# Mutational analysis of a minibinder against a DUF952 domain-containing protein

The target is a DUF952 domain-containing protein from the Terrabacteria group.

Target sequence: MSVATGPAADERVTYLHLVPEPVWRANQREEYFPEAFDREGFIHCTIGDAELIAAANRFYVEDPRSFLVLTLDPARITSPVTIEDPRSVFPHIFGPLNRDAVIGTRRMSRDAGGTFLSIEPAGPMEQ

Starting binder sequence: SEVAREAKEAFRRARERLLARLGDGPEDEKLKKQVELMYLAAVFLINKAEERGDPEAVLRHIERYGRVFEGAEEKVRALVEAR

All structures and binding effects described here are computed, not measured.

## The binding faces of helices 2 and 3

Trial 1 mutates L to F at position 37, in binder helix 2. For this variant, we would expect binding to be far weaker than that of the incumbent, the best design so far, which here is the starting sequence. The leucine rests against target P80 and F94, and phenylalanine keeps both contacts while also reaching target T82. The contacts alone do not explain the loss, although the ring may be too bulky for the site.

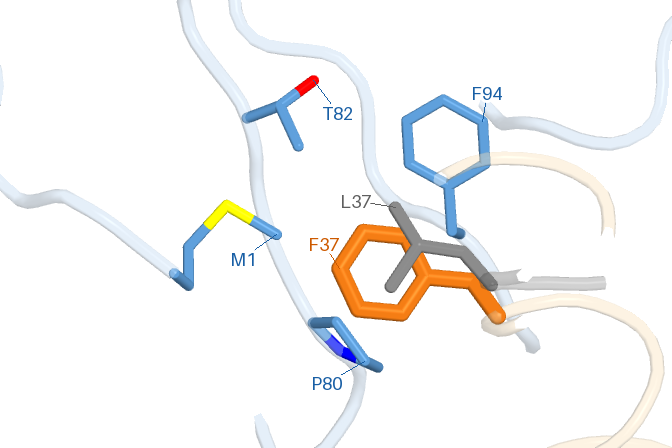
L to F at binder position 37, with the old side chain in gray, the new one in orange, and target P80, T82 and F94 in blue. The close-ups each come from a single predicted structure, whose polar contacts are dashed; the text follows the consensus of the predictions, so the two can differ.

Trial 2 combines three helix 2 mutations: K to T at position 30, M to R at position 38 and A to E at position 41. Predicted binding to the target is much lower. In the incumbent, binder M38 lies against target G41, binder K30 grazes target E84, and binder A41 brushes target F94 and G95. The variant cannot be placed reliably. Two new charges facing a largely nonpolar surface are a plausible cause, but no mutation is isolated.

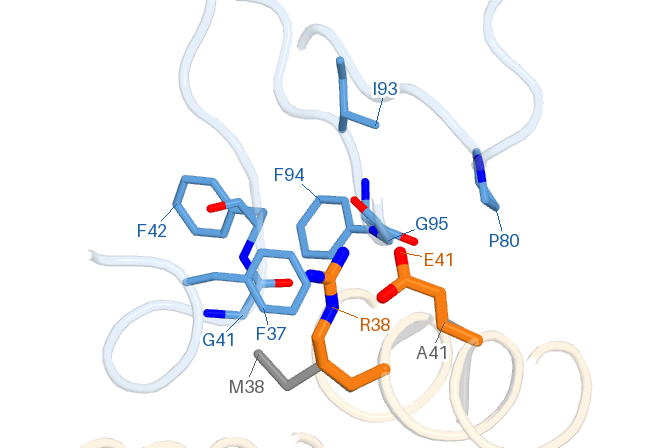
A to E at position 41 and M to R at position 38, overlaid on the earlier pose near target G41, F94 and G95.

Trial 3 swaps R to Y at position 60, in helix 3, and the design ends up a far weaker predicted binder. The arginine touches target R29 despite their like charges. Tyrosine removes that apparent repulsion and contacts both R29 and F33 of the target, while binder H61 also gains contact with target F33. These seemingly favorable changes leave the result unexplained.

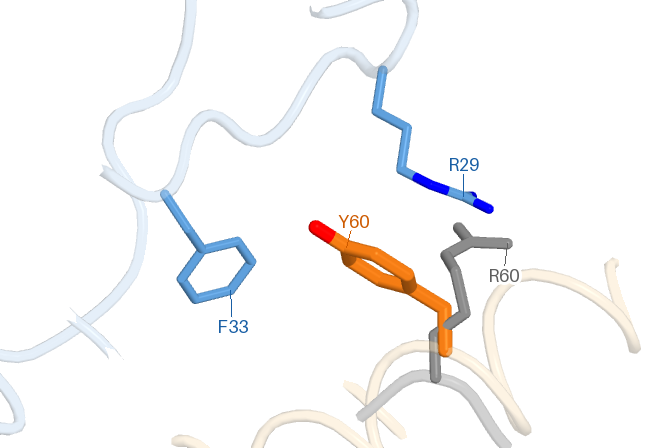
R to Y at position 60, beside target R29 and F33.

Trial 4 introduces K to L at position 33, Q to E at position 34 and K to E at position 75. Carrying these, the binder forms a modelled interaction much weaker than the incumbent's. In helix 2, K33 originally forms a salt bridge with target E84 and Q34 rests on target F94; in helix 3, K75 hydrogen-bonds to the backbone of target E40. No dependable pose emerges for the variant. Each mutation makes the binder more negative, which probably suits this acidic surface poorly.

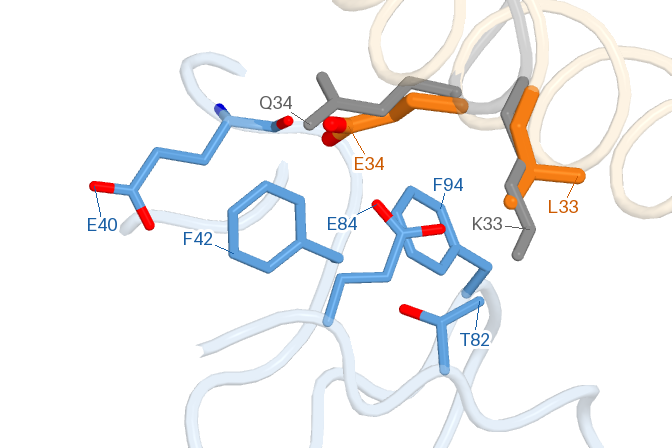
K to L at position 33 and Q to E at position 34, overlaid on the earlier pose near target E84 and F94.

Trial 5 mutates V to H at position 68, in helix 3, and the computed verdict is sharply worsened binding. Valine fits against target F37 and D38, whereas the histidine variant has no well-defined placement. The site seems to need a compact nonpolar side chain, and histidine is both larger and more polar.

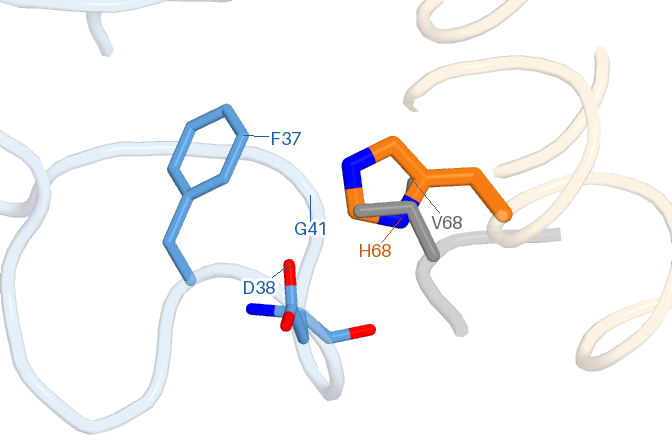
V to H at position 68, with target F37, D38 and G41.

## Charged contacts and the surface around target P96

Trial 6 mutates K to A at position 33, in helix 2. We would expect this variant to bind on par with the incumbent, which stays in place. Alanine gives up the salt bridge to target E84 and makes no lasting contact of its own. The bridge therefore appears to contribute little, as is common when charged groups can interact with water instead.

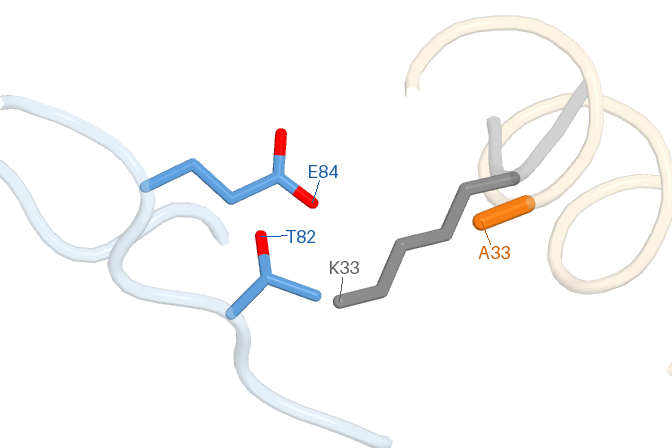
K to A at position 33, near target T82 and E84.

Trial 7 combines K to H at position 30, M to T at position 38 and R to E at position 60. For this set, predicted binding is lower. Binder H30 meets target E84 more fully than the lysine does, and binder E60 turns the like-charge pairing with target R29 into a salt bridge. Binder T38, however, only skims target G41 and F94, giving up methionine's firmer contact with the glycine. Lost packing may outweigh the new bridge, though the effects cannot be separated.

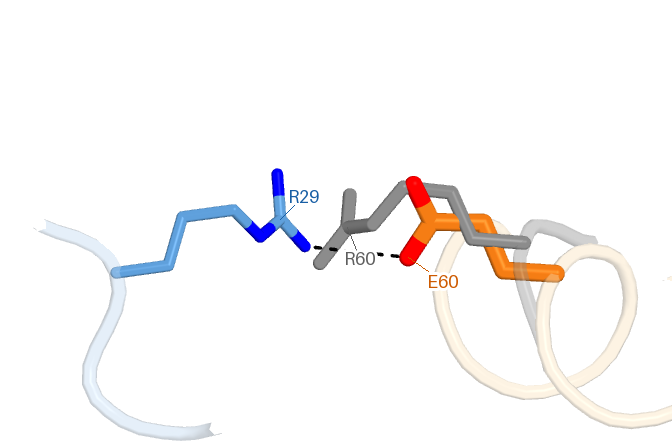
R to E at position 60, beside target R29.

Trial 8 swaps Y to F at position 65, in helix 3, and the design is predicted to bind much like the incumbent, so the mutation is not kept. Either ring lies against target F37, suggesting that the hydroxyl is dispensable. Elsewhere, binder L45 and H61 gain contact with target F33 and binder K48 pairs with target E31, without evident benefit.

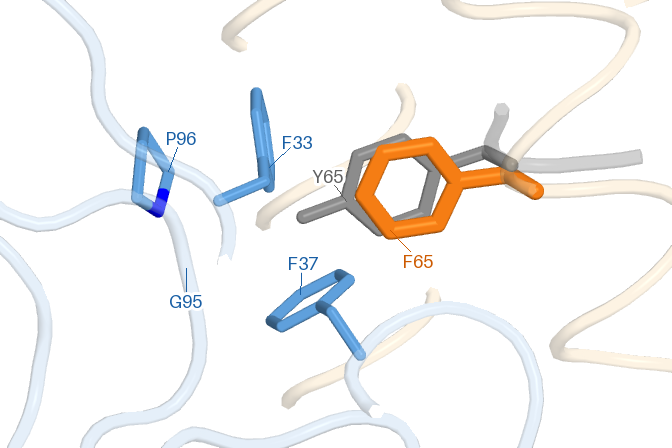
Y to F at position 65, among target F33, F37, G95 and P96.

Trial 9 introduces L to Q at position 45, in helix 2. With this mutation, the modelled interaction is weaker than the incumbent's. Both side chains touch target P96, and the variant adds contacts from binder K48 to target E31 and from binder H61 to target F33. A polar amide is presumably a poorer partner for the proline ring than leucine's branched hydrocarbon.

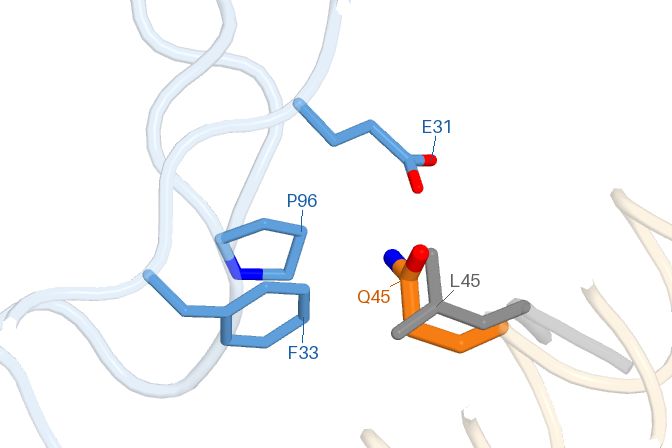
L to Q at position 45, with target E31, F33 and P96.

Trial 10 mutates R to E at position 67, in helix 3, and the predicted verdict is greatly worsened binding. The arginine lies along target D38 and forms a salt bridge with it. After the reversal, the binder has no trustworthy pose, probably because two carboxylates would face each other where opposite charges normally meet.

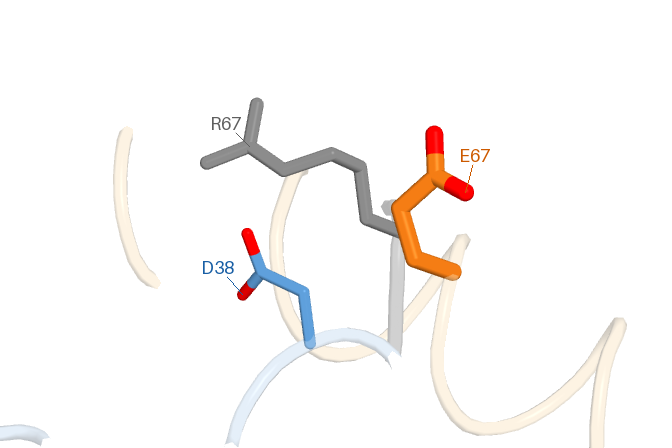
R to E at position 67, beside target D38.

Trial 11 combines K to Y at position 33, L to T at position 37 and R to I at position 64. We would expect far weaker binding than the incumbent's. Beforehand, binder K33 pairs with target E84, binder L37 covers target P80 and F94, and binder R64 lies across target F33 and F37 while bridging to D38. The variant's placement is uncertain. Since the lysine proves dispensable in trial 6, the other two losses are likelier causes, although tyrosine could bring its own penalty.

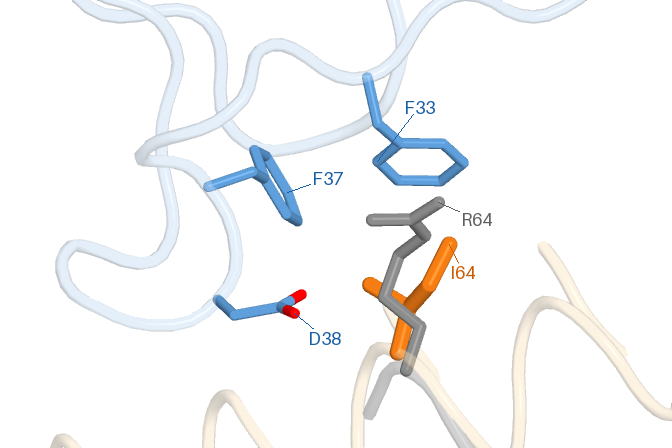
R to I at position 64, with target F33, F37 and D38.

Trial 12 mutates L to M at position 45, and computed binding to the target is lower. Methionine preserves the contact with target P96 and extends to target E31, but binder H61 loses its hydrogen bond to that glutamate. Taken with trial 9, this suggests that leucine's branched shape matters as well as its hydrophobicity.

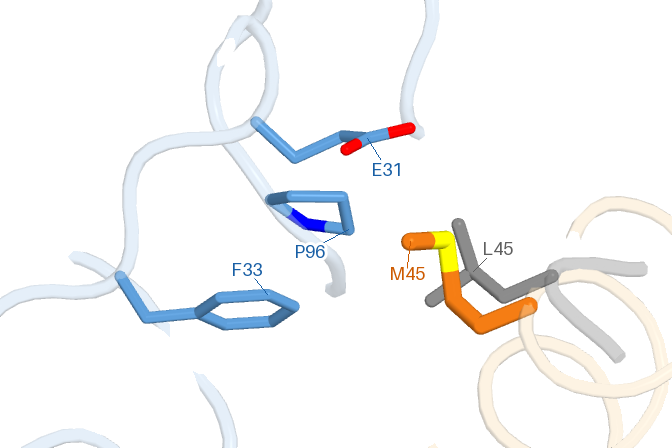
L to M at position 45, near target E31, F33 and P96.

Trial 13 swaps K to N at position 33, R to E at position 60 and R to F at position 64, leaving a much weaker predicted binder. The original residues contact target E84, target R29 and the target's F33, F37 and D38 cluster, respectively; the new ones cannot be located with confidence. Phenylalanine could in principle pack against the aromatic rings, but it cannot replace arginine's salt bridge. That reading agrees with trial 11, though neither trial isolates position 64.

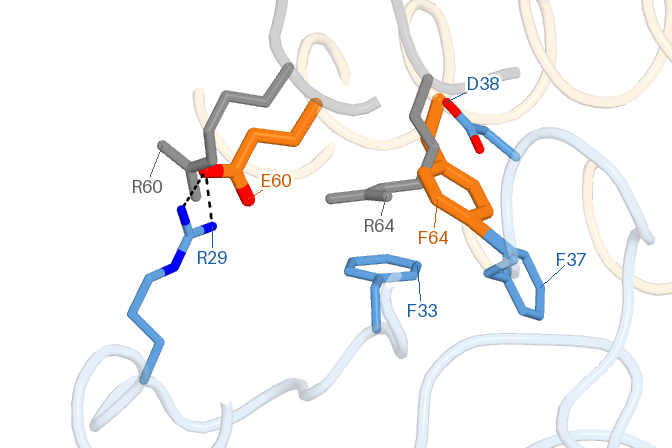
R to F at position 64 and R to E at position 60, with target R29, F33, F37 and D38.

## The loops around target P80 and F94, and the interface rim

Trial 14 introduces F to R at position 44, in helix 2. Carrying it, the binder forms a predicted interaction stronger than that of the starting design, and this variant becomes the incumbent. The phenylalanine has no persistent target contact, while arginine just reaches target T78, S79 and P80. Such light contacts explain the gain only partly, but a long polar side chain may better suit a loop offering hydroxyls and backbone carbonyls.

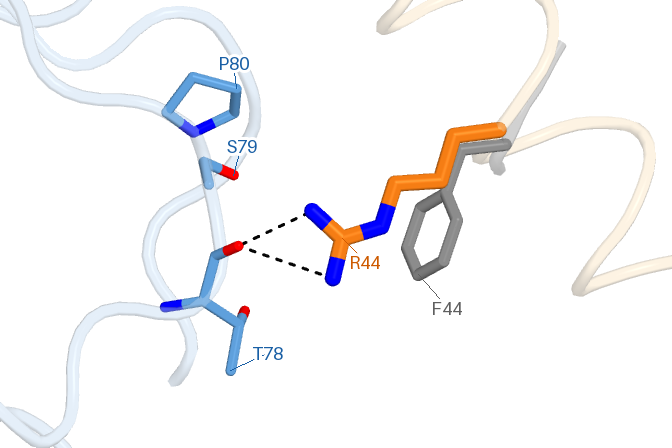
F to R at position 44, beside target T78, S79 and P80.

Trial 15 adds Q to R at position 34, also in helix 2. The computed verdict is improved binding, and the mutation is carried forward with R44. Glutamine contacts target F94; arginine retains this, adds target F42 and forms a salt bridge with target E84. Its long, positively tipped side chain seems well matched to aromatic rings beside an acid. Binder K30 also settles against target E84, and binder R44 hydrogen-bonds to target S79. Meanwhile, binder K33 loses its salt bridge and binder K75 its hydrogen bond to target E40.

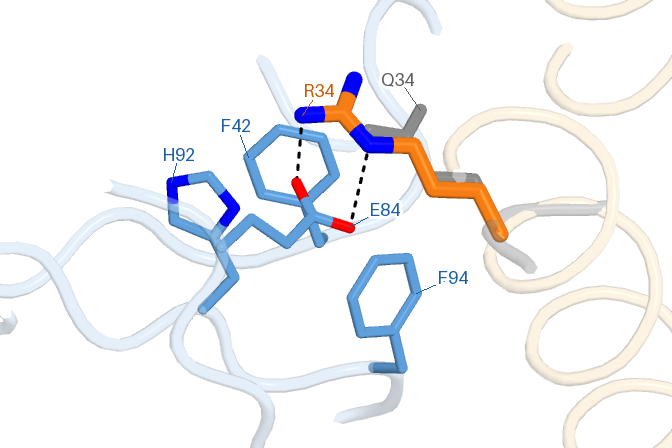
Q to R at position 34, among target F42, E84, H92 and F94.

Trial 16 combines K to N at position 33, R to I at position 34 and R to N at position 64. We would expect this variant to bind far more weakly than the incumbent. The pose shifts, and binder position 33 loses its contact with target T82. Binder I34 touches target P80 in place of F42, E84 and F94, while binder N64 leaves target F33, F37 and D38 and merely grazes F94. Binder L37 and M38 lose packing too. The two arginines may hold the helices in register, though their shares are unresolved.

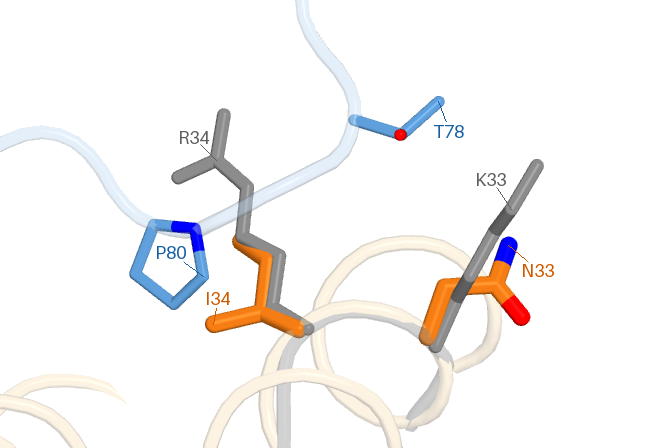
R to I at position 34 and K to N at position 33, with the old binder overlaid on the new pose near target T78 and P80.

Trial 17 mutates K to M at position 30, in helix 2. Predicted binding is steady, and the incumbent is retained. Both side chains rest against target E84, so a positive charge appears unnecessary here, perhaps because binder R34 already pairs with that glutamate.

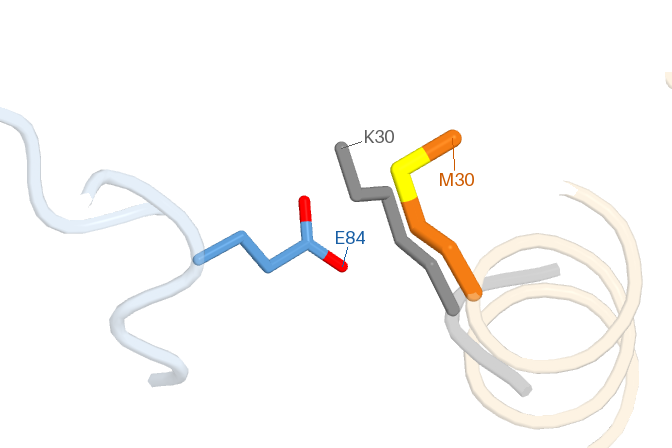
K to M at position 30, beside target E84.

Trial 18 swaps A to V at position 41 and K to R at position 48 in helix 2, along with G to N at position 71 in helix 3. The design ends up a stronger predicted binder, and all three mutations enter the incumbent. Where alanine only brushes target F94 and G95, valine sits firmly against target P80 and F94. Binder N71 turns glycine's glancing contact with target R39 into packing and hydrogen-bonds to the backbone of target D38. Binder R48 loses lysine's faint contact with target E31.

Nearby, binder R44 moves its hydrogen bond from target S79 to the backbone of T78, and binder L45 loses contact with target F33. Better nonpolar filling and the added backbone bond are both plausible sources of the gain, but neither can be credited alone.

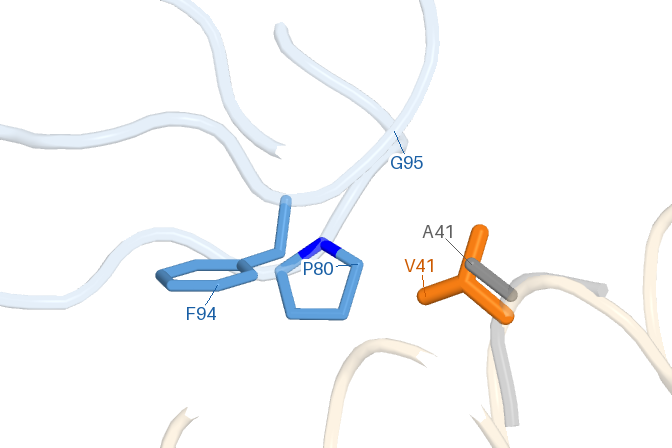
A to V at position 41, with target P80, F94 and G95.

Trial 19 introduces R to K at position 52, in helix 2. The modelled interaction roughly matches the incumbent's, and the arginine stays. Although R52 forms a salt bridge with target E31 in the starting design, it scarcely reaches that residue in the incumbent. Lysine makes no stable contact, so there appears to be little to lose.

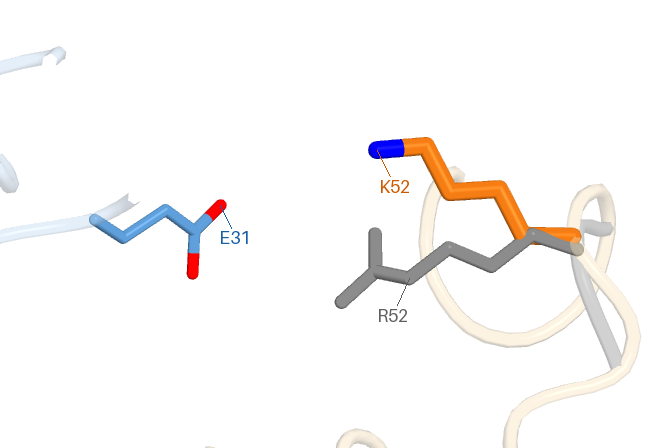
R to K at position 52, near target E31.

## The interface as a whole

The best design overall comes from trial 18 and is predicted to bind far more strongly than the starting sequence. It carries Q to R at position 34, A to V at position 41, F to R at position 44, K to R at position 48 and G to N at position 71, and its interface is modelled with confidence.

Final binder sequence: SEVAREAKEAFRRARERLLARLGDGPEDEKLKKRVELMYLVAVRLINRAEERGDPEAVLRHIERYGRVFENAEEKVRALVEAR

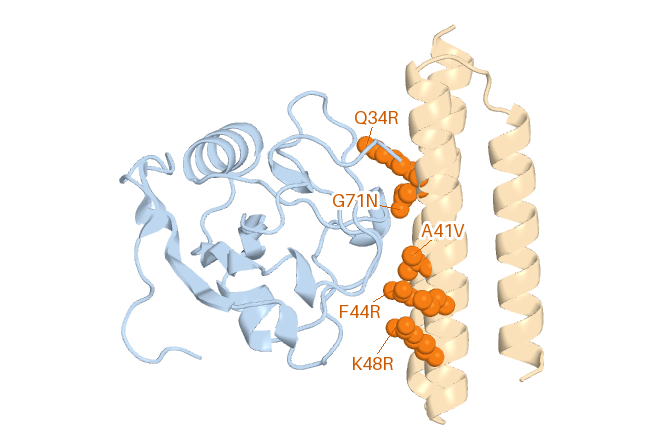
The final complex, with the target in pale blue, the binder in pale orange and the side chains that differ from the start as orange spheres.

On helix 2, the predictions favor aliphatic side chains of closely matched size, with arginines alongside. Binder L37 and V41 cover target P80 and F94, and binder L45 meets target P96. Arginine is preferred at position 34, where it spans target F42, F94 and E84, and at position 44, where it reaches the loop at target T78.

On helix 3, they favor nonpolar packing around target F37, supplied by an aromatic ring at position 65 and a compact valine at position 68, together with arginines at positions 64 and 67 that pair with target D38. Binder H61, N71 and K75 add hydrogen bonds, to target E31 and the backbones of target D38 and R39, respectively. Binder R60 is worth retaining despite its like-charged neighbor. The support for binder V41, R64 and N71 comes only from combined mutations, while positions 30, 33 and 52 tolerate the single substitutions tried.

The predictions disfavor bulky rings at positions 37 and 68, flexible or polar replacements for binder L45, and added negative charge on the binding face, most clearly at position 67. Extra contacts alone are a poor guide, since several variants gain them while losing predicted affinity.